A nanobody against a plant Nudix hydrolase domain

The target is a Nudix hydrolase domain-containing protein from a flowering plant (Magnoliopsida), possibly one domain of a longer chain.

Target sequence: MSRRSPPPSPPPPQRFANPQSLSDWLEPRLPSDSFAAWGVKPGTKNVHNLWLELSDGETSITDSTPPVRAVSVVTVRVIGKNGNILVEGRQELSDGSVRERFRPLSEKMKPDETPEEAVFRAVREELGSIFSGEDDVVQRVKILPGSYSRRVEEKNSMSYPGLPARYALHSVDATVRGLPEEDFCTEEDECDGETVEETRAAGKAVTVKRHHWKWVSPGSVRA

Starting nanobody (VHH): QWQLVESGGGLVQAGGSLRLSCTASGFTLSKAFVAWYRQTAGNEREWVAFIYGDGDTDYAKSVKGRFTISRDNAKNTVYLQMNSLKPEDTAVYYCATLIDDRSSRRIKLYWGQGTPVTVSS

In silico complex, binder last:
Amino acid sequence: MSRRSPPPSPPPPQRFANPQSLSDWLEPRLPSDSFAAWGVKPGTKNVHNLWLELSDGETSITDSTPPVRAVSVVTVRVIGKNGNILVEGRQELSDGSVRERFRPLSEKMKPDETPEEAVFRAVREELGSIFSGEDDVVQRVKILPGSYSRRVEEKNSMSYPGLPARYALHSVDATVRGLPEEDFCTEEDECDGETVEETRAAGKAVTVKRHHWKWVSPGSVRA
Amino acid sequence: QWQLVESGGGLVQAGGSLRLSCTASGFTLSKAFVAWYRQTAGNEREWVAFIYGDGDTDYAKSVKGRFTISRDNAKNTVYLQMNSLKPEDTAVYYCATLIDDRSSRRIKLYWGQGTPVTVSS
């Protein structure tokens, strides 16, 4: 399997062997009062949560003082009939709860993933269950290249106090062949074979089981 | 095993033309998404042209009307015809196609090694 390397990509996500090694690395790099609140103060997450994010490649962390939690996100504005935009309205979660949303298809980008790669993967992951037959997502998605934009937002983290977050927000418009013209639902294939009880027994993070999608006018969608 | 090879680059005077070729071996480009990108030193690669599996095409504003992407399935090759070349078109040109890398659960652009184009004034 020979594959020619593209230009240098960002390094792979920093790997910590376990949550304790991440904790030891963070402690001298964060304000102690803020770090002590992790997993204790309501609304915060713990070191294990961040360790999973880093291990999954959904986030990265800079080797700086203070470190910065870096997240790249692609938002895909799926354009439908009459210029309407596909947005996610509500989610049914693996723990049985329901979460309301109102934003276009979005996905955390993987390390070294380009926006183009992320668009195709995001459509496959979020909408792939709808596609009948053997057509893959590559055949269905057309990117509107002039629609690409990128911005950076820096935020204080509510989940990880004292650990600043930097979001690289990529936005792309695309069309996707074979979607219903009316509102629809999708179910996550990755959760097939697991019950709510199995998810809780395993101590796994809550996941989305069902997404509710709506076609809305462009003026009703915030960037 | 798999290869994606660009050819056809070189030195040309402004106003001239070149045709770049992107040929795959070990896999097929028929019905594939294929893109041409270009890169100047110290800058990120920028897209130039796309061709989709159904034959539709898209172009960057800077090249629209001057460049044409096309596919020859019999030769497993995608072409970039570059007309009315300008000095700002000087770059290394890369073709890329999407590969579903099931082991990593990613859809990745697989890149050729590039073919340099120099447009002299």

All structures and binding outcomes here come from computation, not measurement. Residues are numbered sequentially along each chain, without an antibody numbering scheme.

In the starting design, binder Phe33 in CDR1 and Leu98 and Ile107 in CDR3 gather around Phe120, on a target helix. CDR2 meets a target strand: binder Tyr52 lies against Lys142 and hydrogen-bonds to the backbone of Ile143, while binder Asp54 and Asp56 form salt bridges with that lysine. In CDR3, Asp100 pairs with target Arg124, and binder Lys108 and Leu109 engage target Glu117. Framework Tyr37 and Trp47 reach target Glu116 and Pro145, respectively. Each design below is made from the best one so far, called the parent, and compared with it.

1. Predicted binding, given histidine in place of Phe33, asparagine in place of Asp54 and asparagine in place of Leu98, drops sharply. No reliable pose emerges. The substitutions make two nonpolar neighbors of target Phe120 polar and remove a charge facing target Lys142. Any of these could be costly, and their effects cannot be separated.

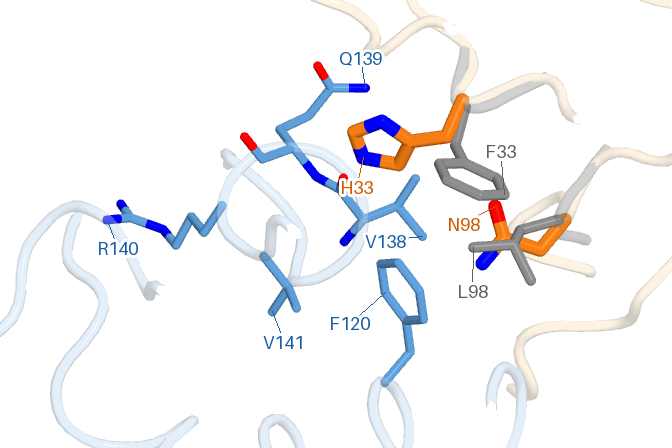
Asparagine in place of Leu98 and histidine in place of Phe33, overlaid on the parent's pose near target Phe120 and Val138, with old side chains gray, new ones orange and target residues blue. Each close-up shows one of several predicted models, with close polar atoms joined by dashes; the text goes by what most predictions agree on, which may be fewer bonds.

2. The design with isoleucine in place of Phe33, phenylalanine in place of Leu98 and arginine in place of Tyr110 shows much poorer predicted binding. It cannot be placed on the target with confidence. Two side chains against target Phe120 change shape, while CDR3 position 110, which has no stable contact in the parent, gains a charge. Which matters most is unresolved.

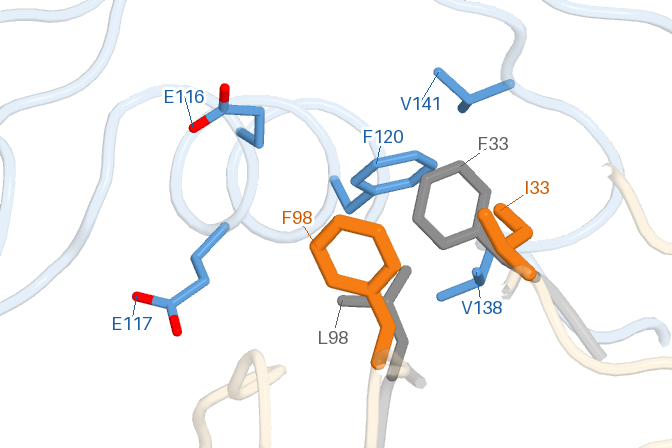
Phenylalanine in place of Leu98 and isoleucine in place of Phe33, near target Phe120, Val138 and Val141.

3. Isoleucine in place of Phe33, on its own, leaves the nanobody a far stronger predicted binder. Phenylalanine rests against target Phe120, whereas isoleucine reaches Val138 too, suggesting that a branched aliphatic group fits this nonpolar patch better. The pose shifts: binder Ile107 takes over from Leu98 against target Val138, binder Trp47 leaves target Pro145, and framework Glu44 hydrogen-bonds to target Ser5. This design becomes the parent, and it implies that the loss in design 2 involves the accompanying substitutions.

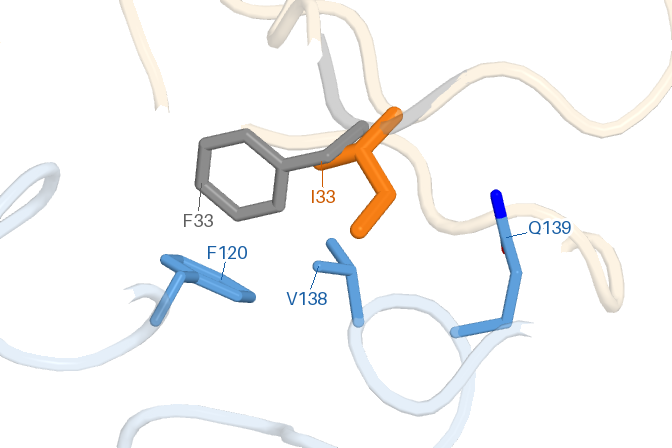
Isoleucine in place of Phe33, with target Phe120, Val138 and Gln139.

4. Glutamate in place of Asp100 pushes computed binding steeply downward. Both acids form a salt bridge from CDR3 to target Arg124. Other contacts rearrange, with the bond to target Ser5 lost, but they do not explain so large a fall. Keeping the charge is apparently not enough here.

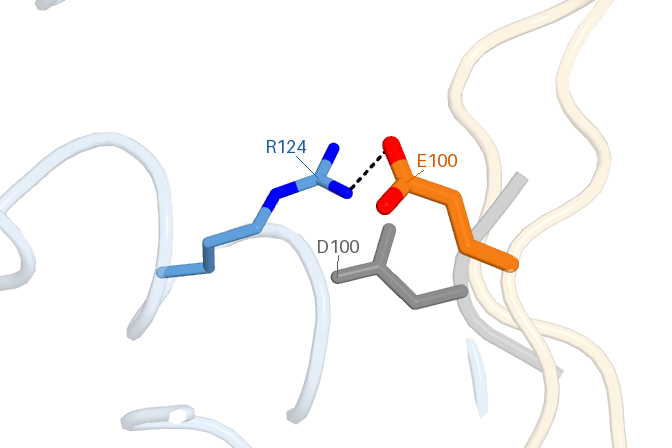
Glutamate in place of Asp100, beside target Arg124.

5. For arginine in place of Lys108, the prediction is that binding is about flat. In this parent the CDR3 lysine only grazes target Glu117, and arginine does the same. Hydrogen bonds to target Ser5 and Arg124 disappear elsewhere at no evident cost. The parent keeps its lysine.

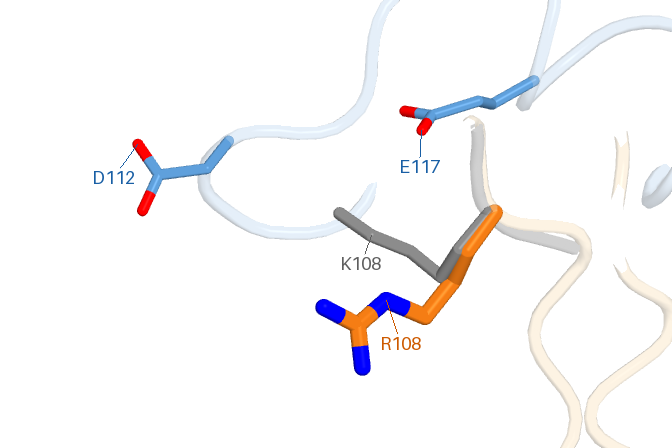
Arginine in place of Lys108, with target Asp112 and Glu117.

6. Methionine in place of Ala32 is predicted to be highly unfavorable for binding. Either CDR1 residue merely brushes target Gln139, but the pose moves. The backbone hydrogen bond to that glutamine passes from binder Lys31 to Ile33, which loses target Val138. The added bulk may displace the loop that presents Ile33.

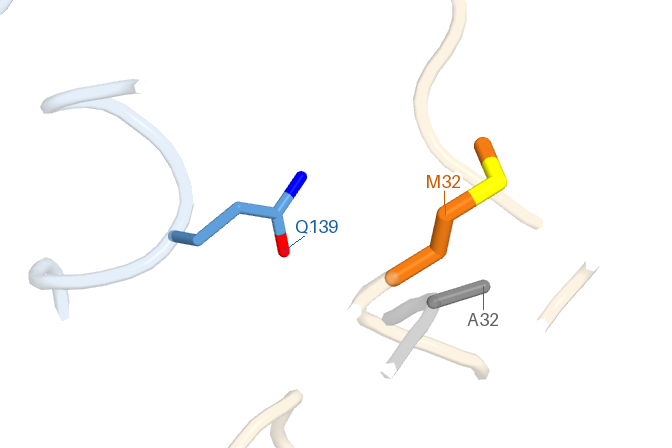
Methionine in place of Ala32, near target Gln139.

7. Modelled binding, given lysine in place of Leu98, falls a long way. Lysine keeps the contact with target Phe120 and adds packing and hydrogen bonds, including bonds to the backbone of target Val138 and Val141. In the shifted pose, however, binder Ile33 loses both target Phe120 and Val138. Burying a charge in this nonpolar cluster probably costs more than the new contacts return.

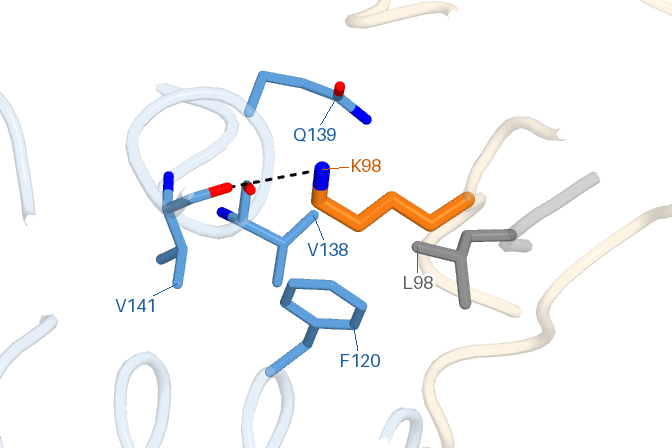
Lysine in place of Leu98, among target Phe120, Val138, Gln139 and Val141.

8. The design with asparagine in place of Asp56, glycine in place of Arg106 and aspartate in place of Leu109 shows far poorer computed binding. Its pose is uncertain. In the parent, these residues respectively pair with target Lys142, contact target Lys110 and Pro111, and lie against target Glu117. Losing a salt bridge and setting an acid beside a glutamate are both plausible penalties.

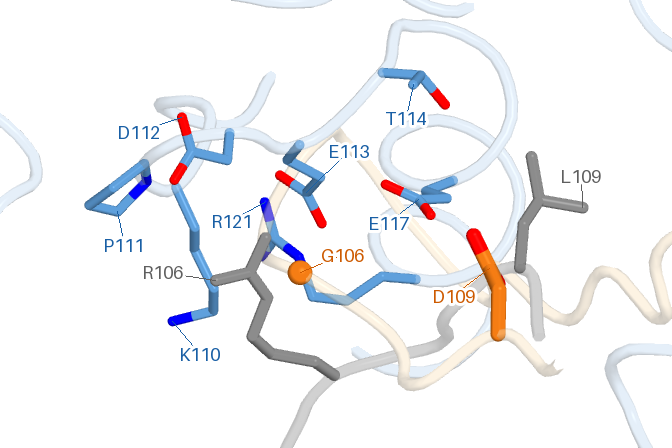
Glycine in place of Arg106 and aspartate in place of Leu109, overlaid on the parent's pose near target Lys110, Pro111 and Glu117.

9. Asparagine in place of Tyr52, serine in place of Gly53 and valine in place of Ile107 leave the nanobody a much weaker predicted binder. No dependable complex is obtained. In the parent, Tyr52 holds the target strand, Gly53 skims target Gln139, and Ile107 nestles among target Phe120, Arg121, Arg124 and Val138. Shortening two packing side chains may loosen both CDR2 and CDR3, though no single cause is isolated.

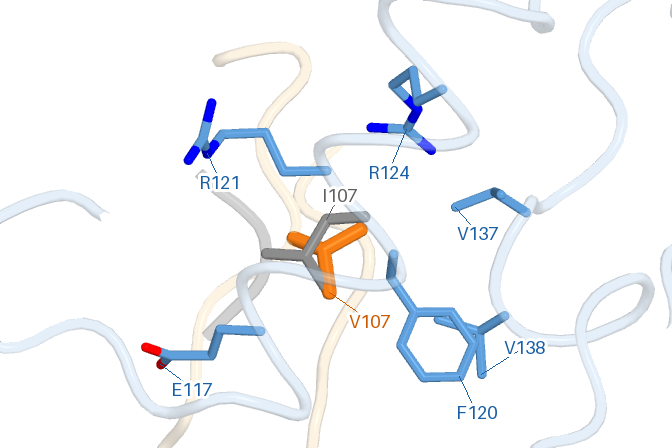
Valine in place of Ile107, with target Phe120, Arg121, Arg124 and Val138.

10. Valine in place of Tyr52 drives predicted binding far downward. Tyrosine's packing against target Lys142 and its hydrogen bond to target Ile143 give way to a faint touch on target Gln139. As the pose shifts, binder Asp54 loses its bridge to Lys142 and binder Ile33 leaves target Phe120. Valine seems to lack the reach and polar group needed to hold the strand.

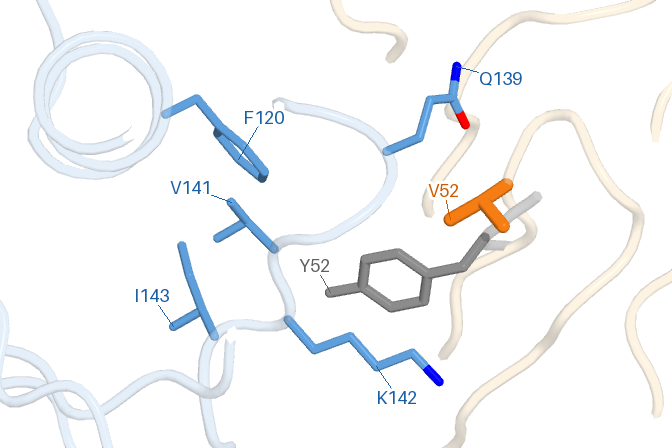
Valine in place of Tyr52, with target Gln139, Lys142 and Ile143.

11. For asparagine in place of Asp56 alone, the prediction is that binding is down. Aspartate lies against target Lys142 and pairs with its charge, whereas the neutral amide hardly meets it. The pose moves, and binder Tyr52 loses its bond to target Ile143. Since acid and amide are similar in size, charge is the likely difference.

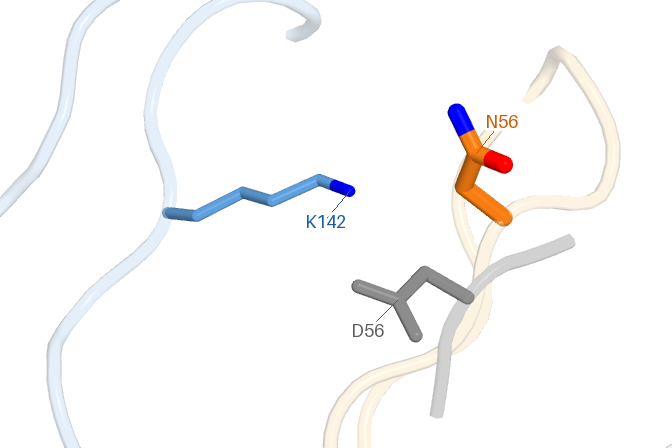
Asparagine in place of Asp56, beside target Lys142.

12. Phenylalanine in place of Asp100 is computed to be strongly unfavorable for binding. The ring rests against target Arg124 but cannot form the salt bridge. Binder Arg105 loses its backbone hydrogen bond to that arginine, and their positive charges now lie close together. Taken with design 4, this suggests that both the charge and the short length of aspartate matter.

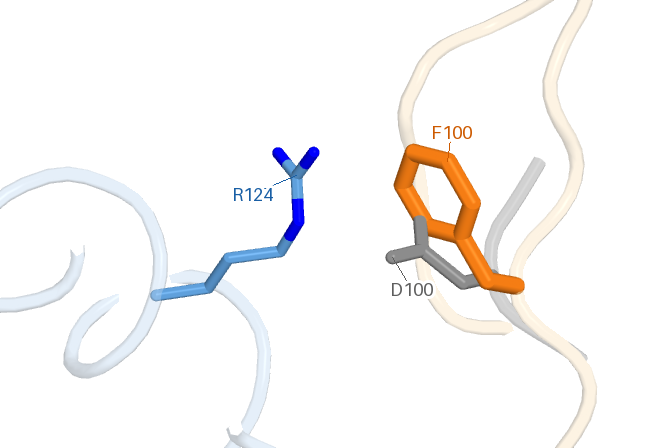
Phenylalanine in place of Asp100, beside target Arg124.

13. Predicted binding, given serine in place of Asp58, lysine in place of Arg106 and phenylalanine in place of Leu109, rises. In CDR2, serine keeps the contact with target Pro145. In CDR3, lysine gives up target Lys110 and Pro111 and only brushes Arg124, while phenylalanine lies against target Glu117 without leucine's backbone hydrogen bond. The pose shifts, bringing binder Phe50 onto target Ile143 and binder Ile33 onto target Gln139. That packing may explain the gain, but no one substitution can be credited. All three pass into the new parent.

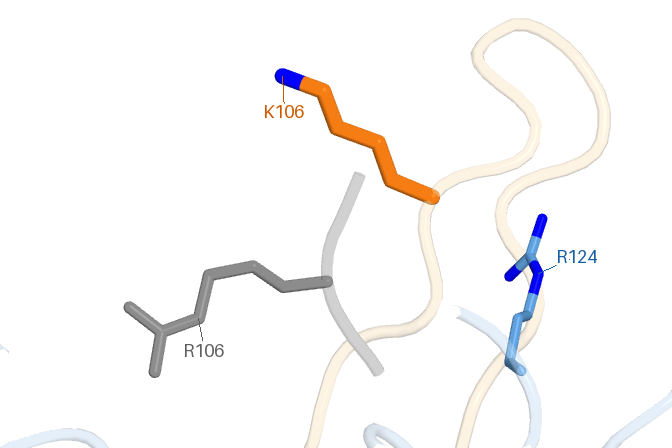
Lysine in place of Arg106 near target Arg124, with the earlier binder overlaid on the new pose.

14. The design with valine in place of Tyr52, made from this new parent, shows much poorer predicted binding. This time no trustworthy pose is found. The parent's tyrosine still engages target Lys142 and Ile143, and the revised interface appears to depend on it as before.

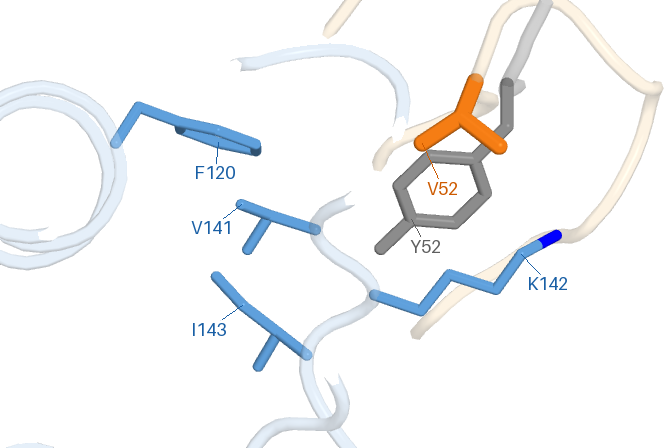
Valine in place of Tyr52, with target Val141, Lys142 and Ile143.

15. Tryptophan in place of Tyr52, aspartate in place of Ile107 and asparagine in place of Phe109 leave the nanobody a far weaker modelled binder. Its placement is unresolved. Tryptophan lacks tyrosine's hydroxyl and may crowd the target strand, while the other substitutions remove nonpolar groups lying against target Arg124 and Glu117. An acid near that arginine does not rescue the combination.

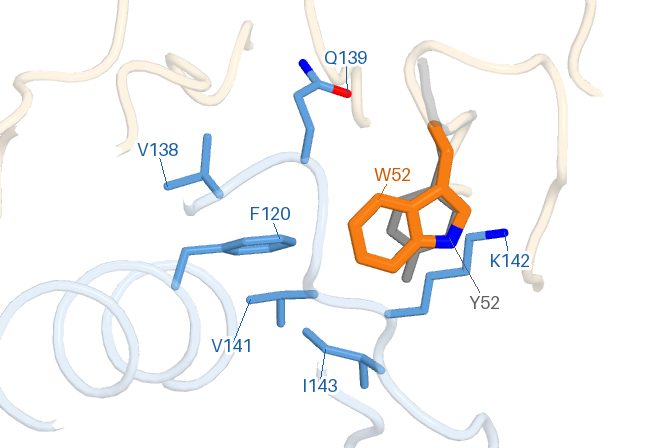
Tryptophan in place of Tyr52, overlaid on the parent's pose near target Lys142 and Ile143.

16. Asparagine in place of Tyr52, by itself, sends expected binding sharply downward. It hydrogen-bonds to the backbone of target Gln139 instead of Ile143. The pose shifts, and binder Asp54 and Asp56 both lose their bridges to target Lys142, a loss that new bridges elsewhere do not offset. The tyrosine ring may help hold that lysine beside the two acids.

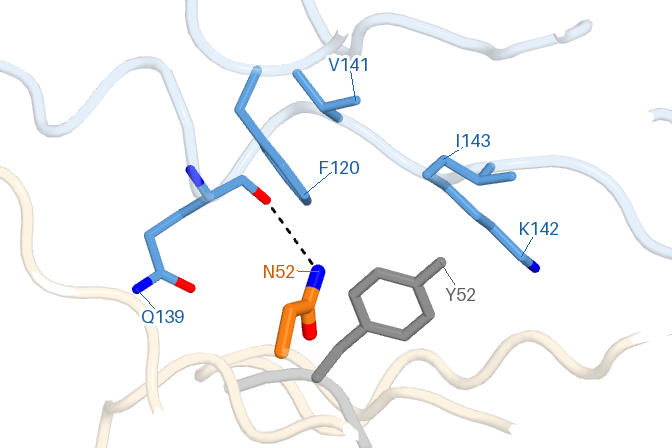
Asparagine in place of Tyr52, with target Gln139, Lys142 and Ile143.

17. For arginine in place of Lys108, now in the parent from design 13, the prediction is that binding is up. Lysine has no stable contact here, and arginine lightly touches target Ser9 and Glu117 in a shifted pose. Such marginal contacts do not explain the gain. The substitution is kept, and its neutral result in design 5 shows that its predicted effect depends on the surrounding sequence.

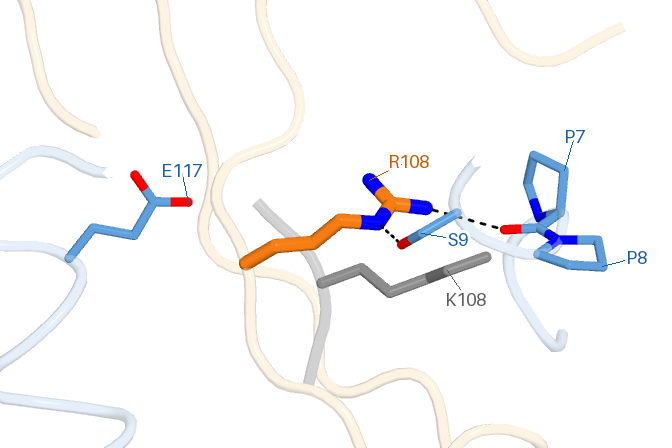
Arginine in place of Lys108 near target Ser9 and Glu117, with the earlier binder overlaid on the new pose.

The best design overall is design 17, carrying Ile33, Ser58, Lys106, Arg108 and Phe109. Its predicted binding is far better than that of the starting design, and its interface is modelled with confidence.

Final sequence: QWQLVESGGGLVQAGGSLRLSCTASGFTLSKAIVAWYRQTAGNEREWVAFIYGDGDTSYAKSVKGRFTISRDNAKNTVYLQMNSLKPEDTAVYYCATLIDDRSSRKIRFYWGQGTPVTVSS

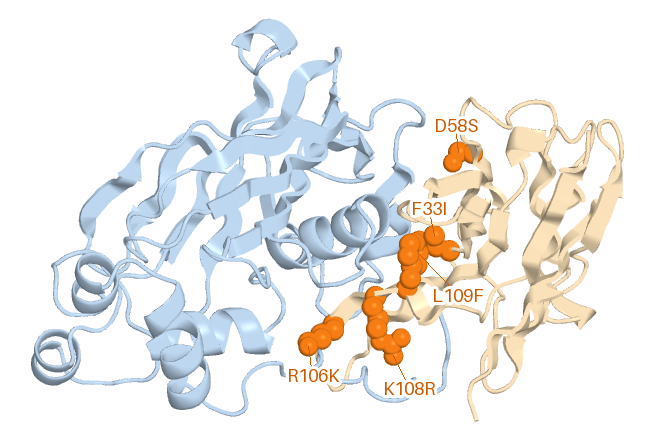
The whole final complex, with the target pale blue, the binder pale orange and side chains that differ from the start as orange spheres.

The predictions favor a binder that covers target Phe120 and Val138 with nonpolar side chains, supplied here by binder Ile33, Phe50, Leu98 and Ile107. Isoleucine in place of Phe33 gives the clearest single gain. Lysine at binder position 98 and methionine at 32 both disturb this cluster and are disfavored.

At the target strand, they favor binder Tyr52, with its ring against Lys142 and a hydrogen bond to the Ile143 backbone, together with binder Asp54 and Asp56 paired with the lysine. Valine or asparagine at 52 and a neutral amide at 56 all weaken predicted binding. Opposite target Arg124, they prefer aspartate at binder position 100 to either a longer acid or an aromatic ring.

Binder positions 58, 106, 108 and 109 allow more freedom. Ser58, Lys106 and Phe109 are favored as a set, and Arg108 in their company. Small polar residues at 109 appear only in combinations predicted to bind poorly, so a large nonpolar side chain against target Glu117 is the better-supported choice.